Researcher: An arginine on a loop of Tail protein X, from Chryseobacterium sp. 7, lies against acidic and aromatic side chains of our antibody Fv. Each chain is numbered sequentially.

The target: MADTIQYITQDGERWDSISWKMYGTVREIPRLISANPQVPISERLKAGTVLVVPVLESYNLKTDKDQLPPWKQ

The starting design: VH: QVQLQQSGAELMKPGASVKISCKATGYNLAYHFMEWVKQRPGHGLEWIGEIFPLYDIVHYNEKFKGKATFTADKSSNTAYMQLSSLTSEDSAVYYCARLDKSGDDNVIYWGQGTSVTVSS VL: DIKMTQSPSSMYASLGERVTITCKASQDIKGLLNWFQQKPGKSPKTLIYRATTLLDGVPSRFSGSGSGQDYSLTISSLEYEDMGIYYCLQLGGLPFTFGSGTKLEIK

Folding the sequences together gives this model.
Amino acid sequence: MADTIQYITQDGERWDSISWKMYGTVREIPRLISANPQVPISERLKAGTVLVVPVLESYNLKTDKDQLPPWKQ
Amino acid sequence: QVQLQQSGAELMKPGASVKISCKATGYNLAYHFMEWVKQRPGHGLEWIGEIFPLYDIVHYNEKFKGKATFTADKSSNTAYMQLSSLTSEDSAVYYCARLDKSGDDNVIYWGQGTSVTVSS
Amino acid sequence: DIKMTQSPSSMYASLGERVTITCKASQDIKGLLNWFQQKPGKSPKTLIYRATTLLDGVPSRFSGSGSGQDYSLTISSLEYEDMGIYYCLQLGGLPFTFGSGTKLEIK
């Protein structure tokens, strides 16, 4: 878990959509928040916010409609 | 330092509803899934479901849809589970738990349990 | 639902003995399995996170191994305080499901 990448937000992006983009699930929101303690926590992020995104080994999670991003539920 | 403190034991009549609280201290519950678990002698352990309070994301075990309802109060750092239309099958010990860990700690947390007894 | 088959259901072991408890999942859970201990009248205490990670405050005699569908919890040298019931919990798919438990007693 030592590897990370950088992600730069667009205006109004949400943690759940970033978790989905990076990991294919909304379940990794806590990991993203924990990796970025310098970022004020809000439902939406300002454009140009620089996030540290921990690299995870791929794991095959069966897609469940309950694990879809909130805007698709 | 992190603690999940649950509300006390409940003695309930059939058909009633009960609301169990789970107060988190030492972390902000809005940023983690809160899991709910039923433990009943002879029936093992069952996952009821979970809530992610920041976005009100809820996942229910299908077996408990209509029985359990999750809410959270971010200002008091407290999660709730309501059980409706109680029957003797709902007599159990119920736990809240945070089953993920943050990158900064290497600990998983369980509440102390809440006993619900439904008299027949 | 992912079925978890835990064995044995109970066991007696001697102090200092190596103890192994297993859980088999009905499908690949990608290492997303926790192990926890529960003593009578107490809340669960998680020992192993995601198959292999030993949590803080857990004695180093505990270890977890496995991948795919097959997972094991090992106590390298049993101590008296290790008595209790051990469970696995899969987090690889909803609904999350538990093993049936292994009661560990010292003879």
């Amino acid at each position: 878990m030592a590897d990370t990448i950088q992600y730069i937000t667009q205006d109004g992006e949400r943690w759940d959509s970033i978790s989905w983009k990076m990991y294919g699930t909304v379940r990794e929101i806590p990991r993203l928040i924990s990796a970025n303690p310098q970022v004020p926590i809000s439902e939406r992020l300002k454009a140009g916010t620089v996030l540290v995104v921990p690299v995870l080994e791929s794991y095959n999670l069966k897609t469940d409609k309950d694990q879809l991003p909130p805007w698709k539920q | 330092q992190v603690q999940l403190q649950q509300s006390g034991a409940e003695l309930m009549k059939p058909g009633a509803s009960v609301k169990i609280s789970c107060k988190a201290t030492g972390y902000n519950l809005a940023y983690h899934f809160m899991e709910w678990v039923k433990q009943r002698p002879g029936h093992g352990l069952e996952w009821i479901g979970e809530i992610f309070p920041l976005y009100d994301i809820v996942h229910y075990n299908e077996k408990f849809k209509g029985k359990a309802t999750f809410t959270a109060d971010k200002s008091s750092n407290t999660a709730y589970m309501q059980l409706s239309s109680l029957t003797s099958e709902d007599s159990a010990v119920y736990y809240c738990a945070r089953l993920d860990k943050s990158g900064d700690d290497n600990v998983i947390y369980w509440g102390q349990g809440t006993s619900v007894t439904v008299s027949s | 639902d992912i079925k978890m088959t835990q064995s044995p259901s109970s066991m007696y072991a001697s102090l200092g003995e190596r103890v192994t408890i297993t859980c088999k999942a009905s499908q690949d859970i990608k290492g997303l399995l926790n192990w926890f201990q529960q003593k009578p009248g107490k809340s669960p205490k998680t020992l192993i996170y995601r198959a292999t990670t030993l949590l803080d405050g857990v004695p180093s005699r505990f270890s977890g191994s496995g991948s795919g569908q097959d997972y094991s919890l090992t106590i390298s040298s049993l101590e008296y305080e290790d008595m209790g019931i051990y469970y696995c919990l899969q987090l690889g798919g909803l609904p999350f499901t538990f093993g049936s438990g292994t009661k560990l007693e010292i003879k």

Modeller: That is target Arg27, which pairs with VH Glu50 and touches VH Phe33 and VL Phe96. All structures and binding outcomes here are computed, not measured.

Researcher: Good or bad for binding: VH isoleucine 57 to leucine, VH aspartate 100 to arginine and VL lysine 30 to asparagine?

Modeller: Very bad, by prediction. The original residues touch target Pro70, Pro30 and Tyr59, respectively. The variant has no reliable pose, so the cause is unclear.

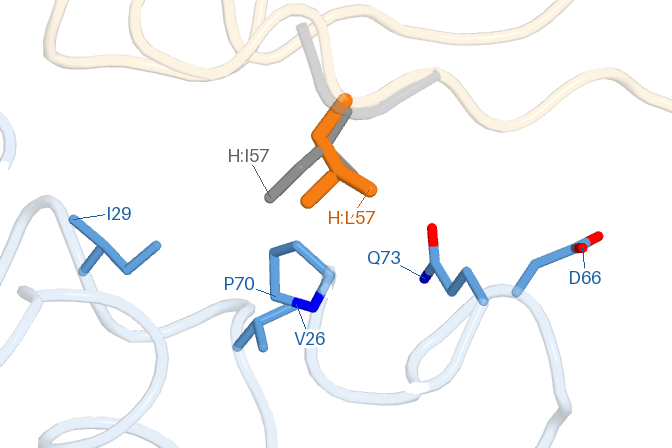
VH isoleucine 57 to leucine, overlaid on the earlier pose near target Val26, Ile29 and Pro70, with the old side chain gray, the new orange and the target blue. These views use one predicted model apiece and draw its polar contacts as dashes; some don't hold up in repeat predictions, and the text doesn't count them.

Researcher: Suppose VH lysine 101 becomes asparagine. What happens?

Modeller: Probably little change in binding. The lysine has no steady partner, and asparagine only grazes target Arg31 and Tyr59, while VH Gly103 and VL Lys30 lose contacts. We keep the starting design.

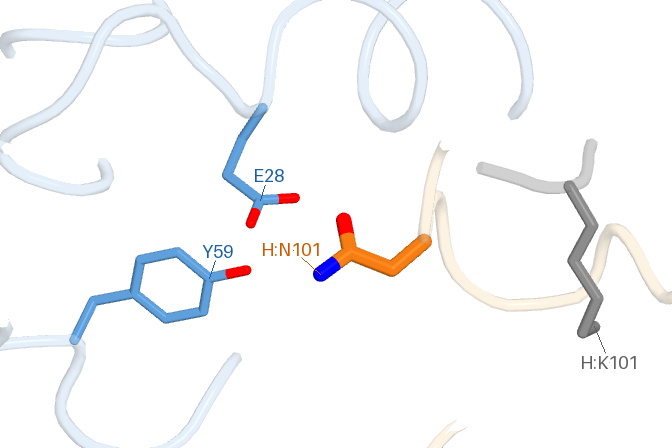
VH lysine 101 to asparagine near target Glu28 and Tyr59, with the old binder overlaid on the new pose.

Researcher: Do VH tyrosine 55 to arginine, VL glutamine 27 to arginine and VL arginine 50 to glutamate leave affinity intact?

Modeller: No, predicted affinity drops. VH Tyr55 nestles among target Arg14, Trp15, Asp16, Ile29 and Glu43, VL Arg50 pairs with target Glu28, and VL Gln27 has no regular contact. Losing the ring or the salt bridge could hurt, but the new pose is too uncertain to tell.

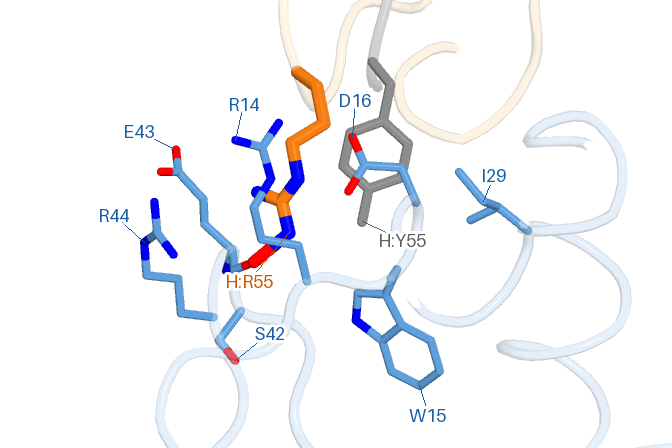
VH tyrosine 55 to arginine, near target Trp15, Asp16 and Glu43.

Researcher: Would VH aspartate 100 to glutamine, VH serine 102 to threonine and VL leucine 91 to aspartate be a step backward?

Modeller: No, a predicted step forward, and this becomes the working design. VH Gln100 trades contact with target Pro30 for a hydrogen bond to the Arg27 backbone. VH residue 102 goes from grazing target Ser34 to resting on Pro30 and Arg31, and VL Asp91 just reaches Arg27. VH Glu35 gains a salt bridge to Arg27, while VL Arg50 loses its own to Glu28. A better-held Arg27 may explain the gain, though no substitution can take sole credit.

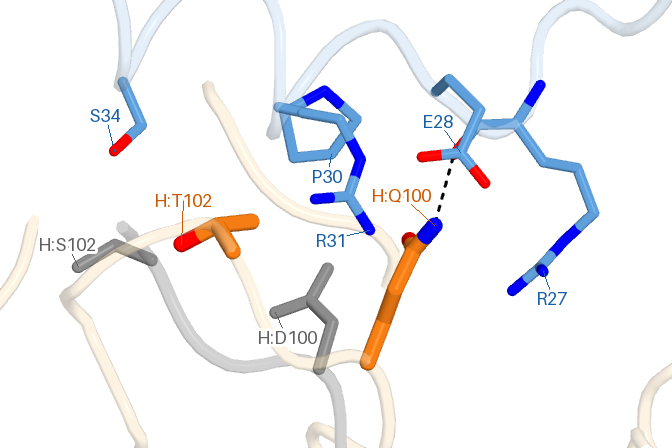
VH aspartate 100 to glutamine and serine 102 to threonine, near target Arg27, Pro30 and Arg31.

Researcher: How does VH phenylalanine 33 to isoleucine alter recognition?

Modeller: Predicted recognition worsens sharply, with no dependable pose. The ring covers target Val26, Arg27 and Pro30, and a smaller, branched side chain probably cannot replace that flat face.

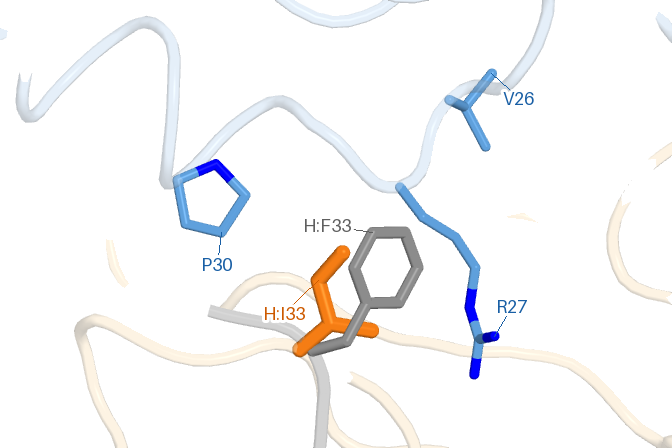
VH phenylalanine 33 to isoleucine, beside target Val26, Arg27 and Pro30.

Researcher: Is VH phenylalanine 33 to tryptophan good or bad?

Modeller: Good for predicted binding, and it joins the working design. Tryptophan keeps the same neighbours and adds a hydrogen bond to the target's Arg27 backbone. The spot seems to suit a broad ring carrying a hydrogen-bond donor.

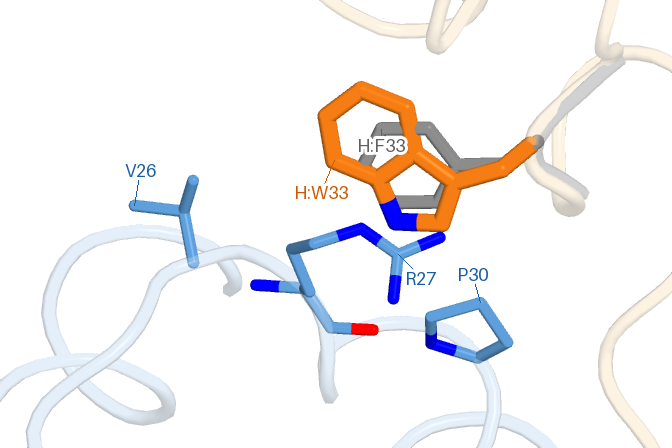
VH phenylalanine 33 to tryptophan, beside target Val26, Arg27 and Pro30.

Researcher: Suppose VH glutamate 35 becomes lysine. What then?

Modeller: Binding would probably weaken greatly. The salt bridge gives way to a positive charge beside target Arg27, which likely repels it. VH Gln100 loses its hydrogen bond and VH Thr102 leaves Pro30, although VH Lys101 now pairs with target Glu28.

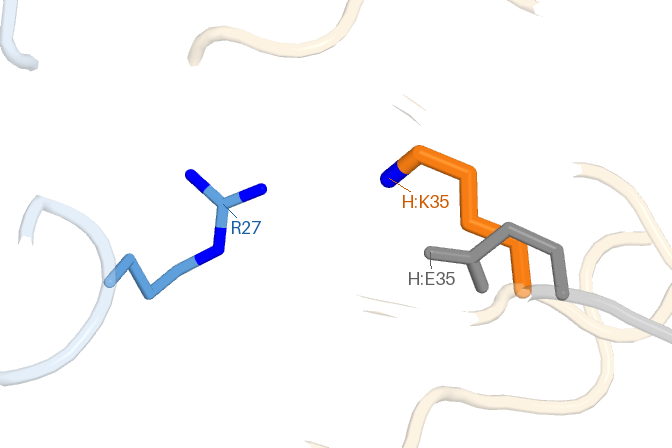
VH glutamate 35 to lysine, beside target Arg27.

Researcher: Does affinity survive VH tyrosine 31 to aspartate, glutamate 35 to phenylalanine and tyrosine 55 to leucine?

Modeller: No, predicted affinity falls steeply. VH Asp31 gives up the hydrophobic contact with target Ile33 and Ile41, and VH Phe35 cannot form the salt bridge. VH Leu55 still touches target Trp15 and Ile29 but lacks tyrosine's hydrogen bonds. The pose shifts, and VH Trp33 and Gln100 lose their bonds to Arg27. The blame cannot be divided.

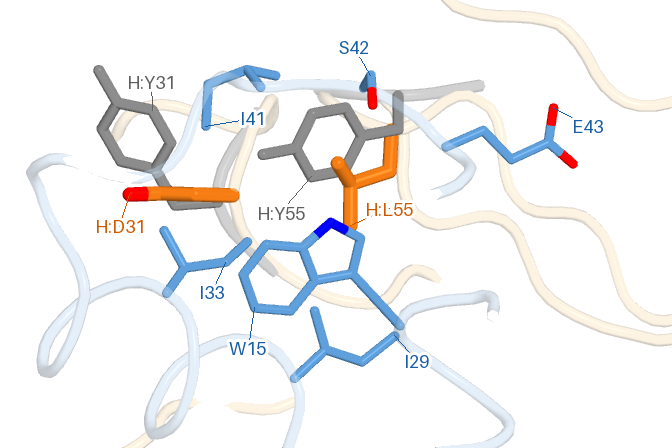
VH tyrosine 55 to leucine and tyrosine 31 to aspartate near target Trp15, Ile33 and Ile41, with the old binder overlaid on the new pose.

Researcher: Would VH lysine 101 to tyrosine set us back?

Modeller: Yes, predicted binding worsens greatly, and no trustworthy pose emerges. The lysine only brushes target Arg31, so contacts do not explain it. Since asparagine was tolerated in an earlier design, the ring's bulk may be the problem.

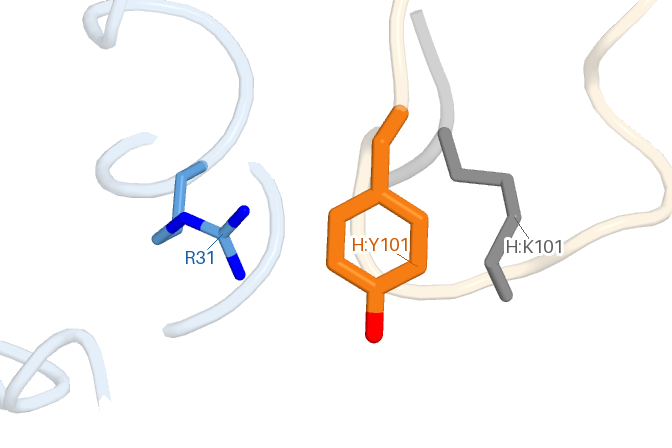
VH lysine 101 to tyrosine, overlaid on the earlier pose near target Arg31.

Researcher: How does VH tyrosine 55 to phenylalanine affect recognition?

Modeller: It worsens in the prediction. The ring still meets target Trp15, Ile29 and Glu43, but loses Arg14, Asp16 and the hydrogen bonds to the Trp15 and Glu43 backbone. Only the hydroxyl is removed, so this step points to its value.

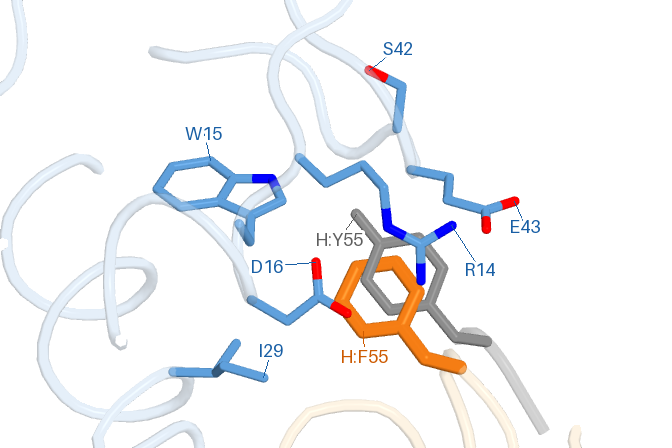
VH tyrosine 55 to phenylalanine, among target Trp15, Ile29 and Glu43.

Researcher: Good or bad: VH threonine 102 to aspartate?

Modeller: Neither, by prediction. Aspartate keeps the contact with target Pro30 and adds Ser34, but forms no salt bridge with Arg31. The working design retains threonine.

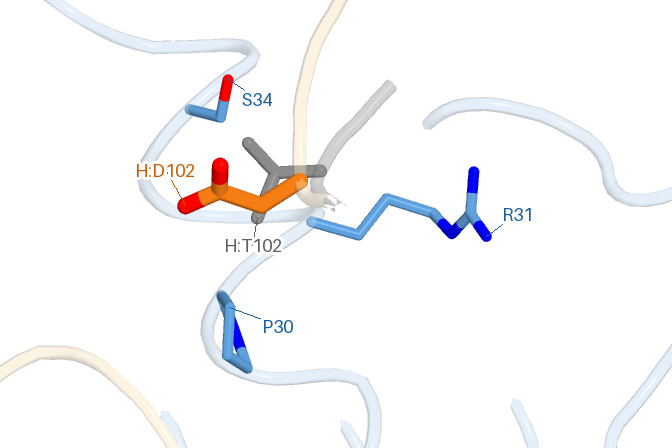
VH threonine 102 to aspartate, near target Pro30, Arg31 and Ser34.

Researcher: Suppose we introduce VH tyrosine 31 to leucine, leucine 54 to asparagine and tyrosine 55 to aspartate?

Modeller: Binding would likely weaken a great deal. VH Leu31 preserves contact with target Ile33 and Ile41, but VH Asn54 loses leucine's hold on Glu43. VH Asp55 gives up tyrosine's packing and hydrogen bonds and puts a negative charge near target Asp16. That is the likeliest cause, though it is not isolated.

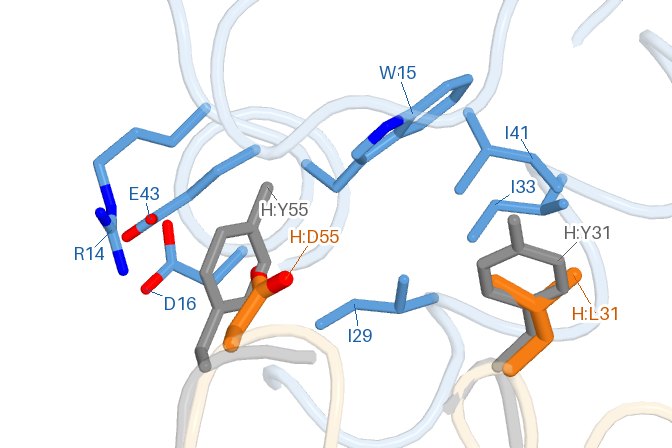
VH tyrosine 55 to aspartate and tyrosine 31 to leucine, near target Asp16, Ile33 and Ile41.

Researcher: Does VH glutamate 50 to tyrosine leave affinity intact?

Modeller: No, predicted affinity drops sharply, and the pose becomes unreliable. Glutamate lies against target Arg27 and forms a salt bridge with it. Tyrosine removes that charge and may crowd the arginine.

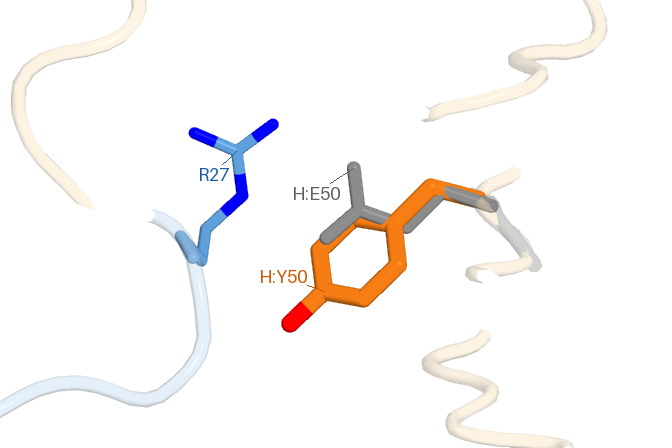
VH glutamate 50 to tyrosine, overlaid on the earlier pose beside target Arg27.

Researcher: Would VH leucine 54 to phenylalanine be a step backward?

Modeller: No, predicted binding improves, and the working design takes it. Leucine rests on target Glu43, whereas phenylalanine also spans Ile41 and Ser42. The wider ring plausibly buries more of that loop.

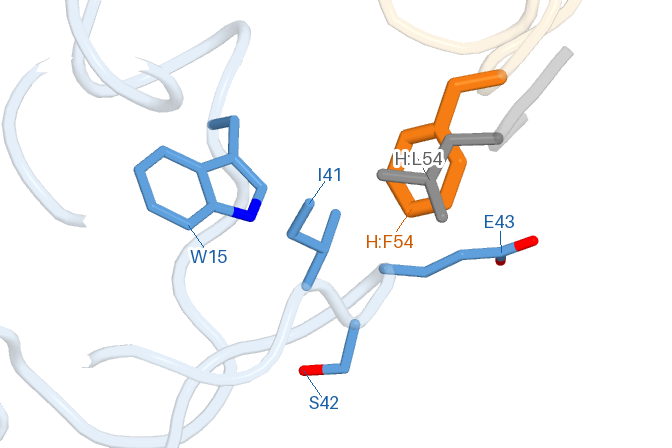
VH leucine 54 to phenylalanine, beside target Ile41, Ser42 and Glu43.

Researcher: How do VH glutamate 35 to proline, VL lysine 30 to proline and VL leucine 94 to valine alter recognition?

Modeller: Predicted recognition worsens. VH Pro35 forfeits the salt bridge to target Arg27. VL Pro30, lacking a backbone NH, loses the hydrogen bond to target Ser58, and it and VL Ile29 and Leu32 come off Leu61. VL residue 94 is peripheral before and after. Either proline could be responsible.

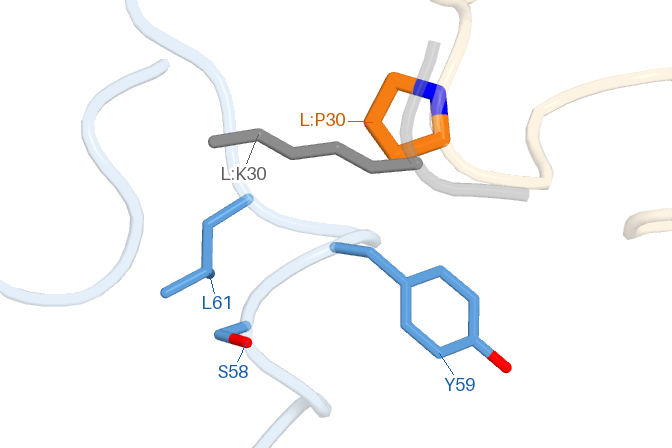
VL lysine 30 to proline, near target Ser58, Tyr59 and Leu61.

Researcher: Which design is best overall?

Modeller: The one carrying VH Trp33, Phe54, Gln100 and Thr102 with VL Asp91. It is predicted to bind far better than the start, with a confidently modelled interface.

Its sequence: VH: QVQLQQSGAELMKPGASVKISCKATGYNLAYHWMEWVKQRPGHGLEWIGEIFPFYDIVHYNEKFKGKATFTADKSSNTAYMQLSSLTSEDSAVYYCARLQKTGDDNVIYWGQGTSVTVSS VL: DIKMTQSPSSMYASLGERVTITCKASQDIKGLLNWFQQKPGKSPKTLIYRATTLLDGVPSRFSGSGSGQDYSLTISSLEYEDMGIYYCLQDGGLPFTFGSGTKLEIK

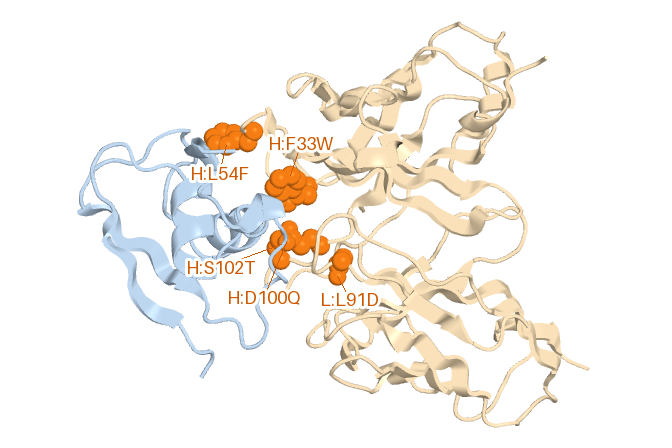
The final complex, with the target pale blue, the binder pale orange and the side chains that differ from the start as orange spheres.

Researcher: What does this target want from a binder?

Modeller: The predictions favor surrounding target Arg27 with acids at VH 35 and 50, while VH Trp33 and Gln100 bond to its backbone. They favor tyrosine at VH 55, with its hydroxyl, beside target Trp15, and phenylalanine at VH 54 over Ile41 to Glu43. Hydrophobic contact also persists from VH Tyr31 to target Ile33 and Ile41, from VH Phe52 to Ile29 and Pro30, and from VL residues 29, 30 and 32 to Leu61. VH 102 accepts threonine or aspartate. Avoid replacing the acids around Arg27, losing the ring at VH 33 or the hydroxyl at VH 55, and putting tyrosine at VH 101.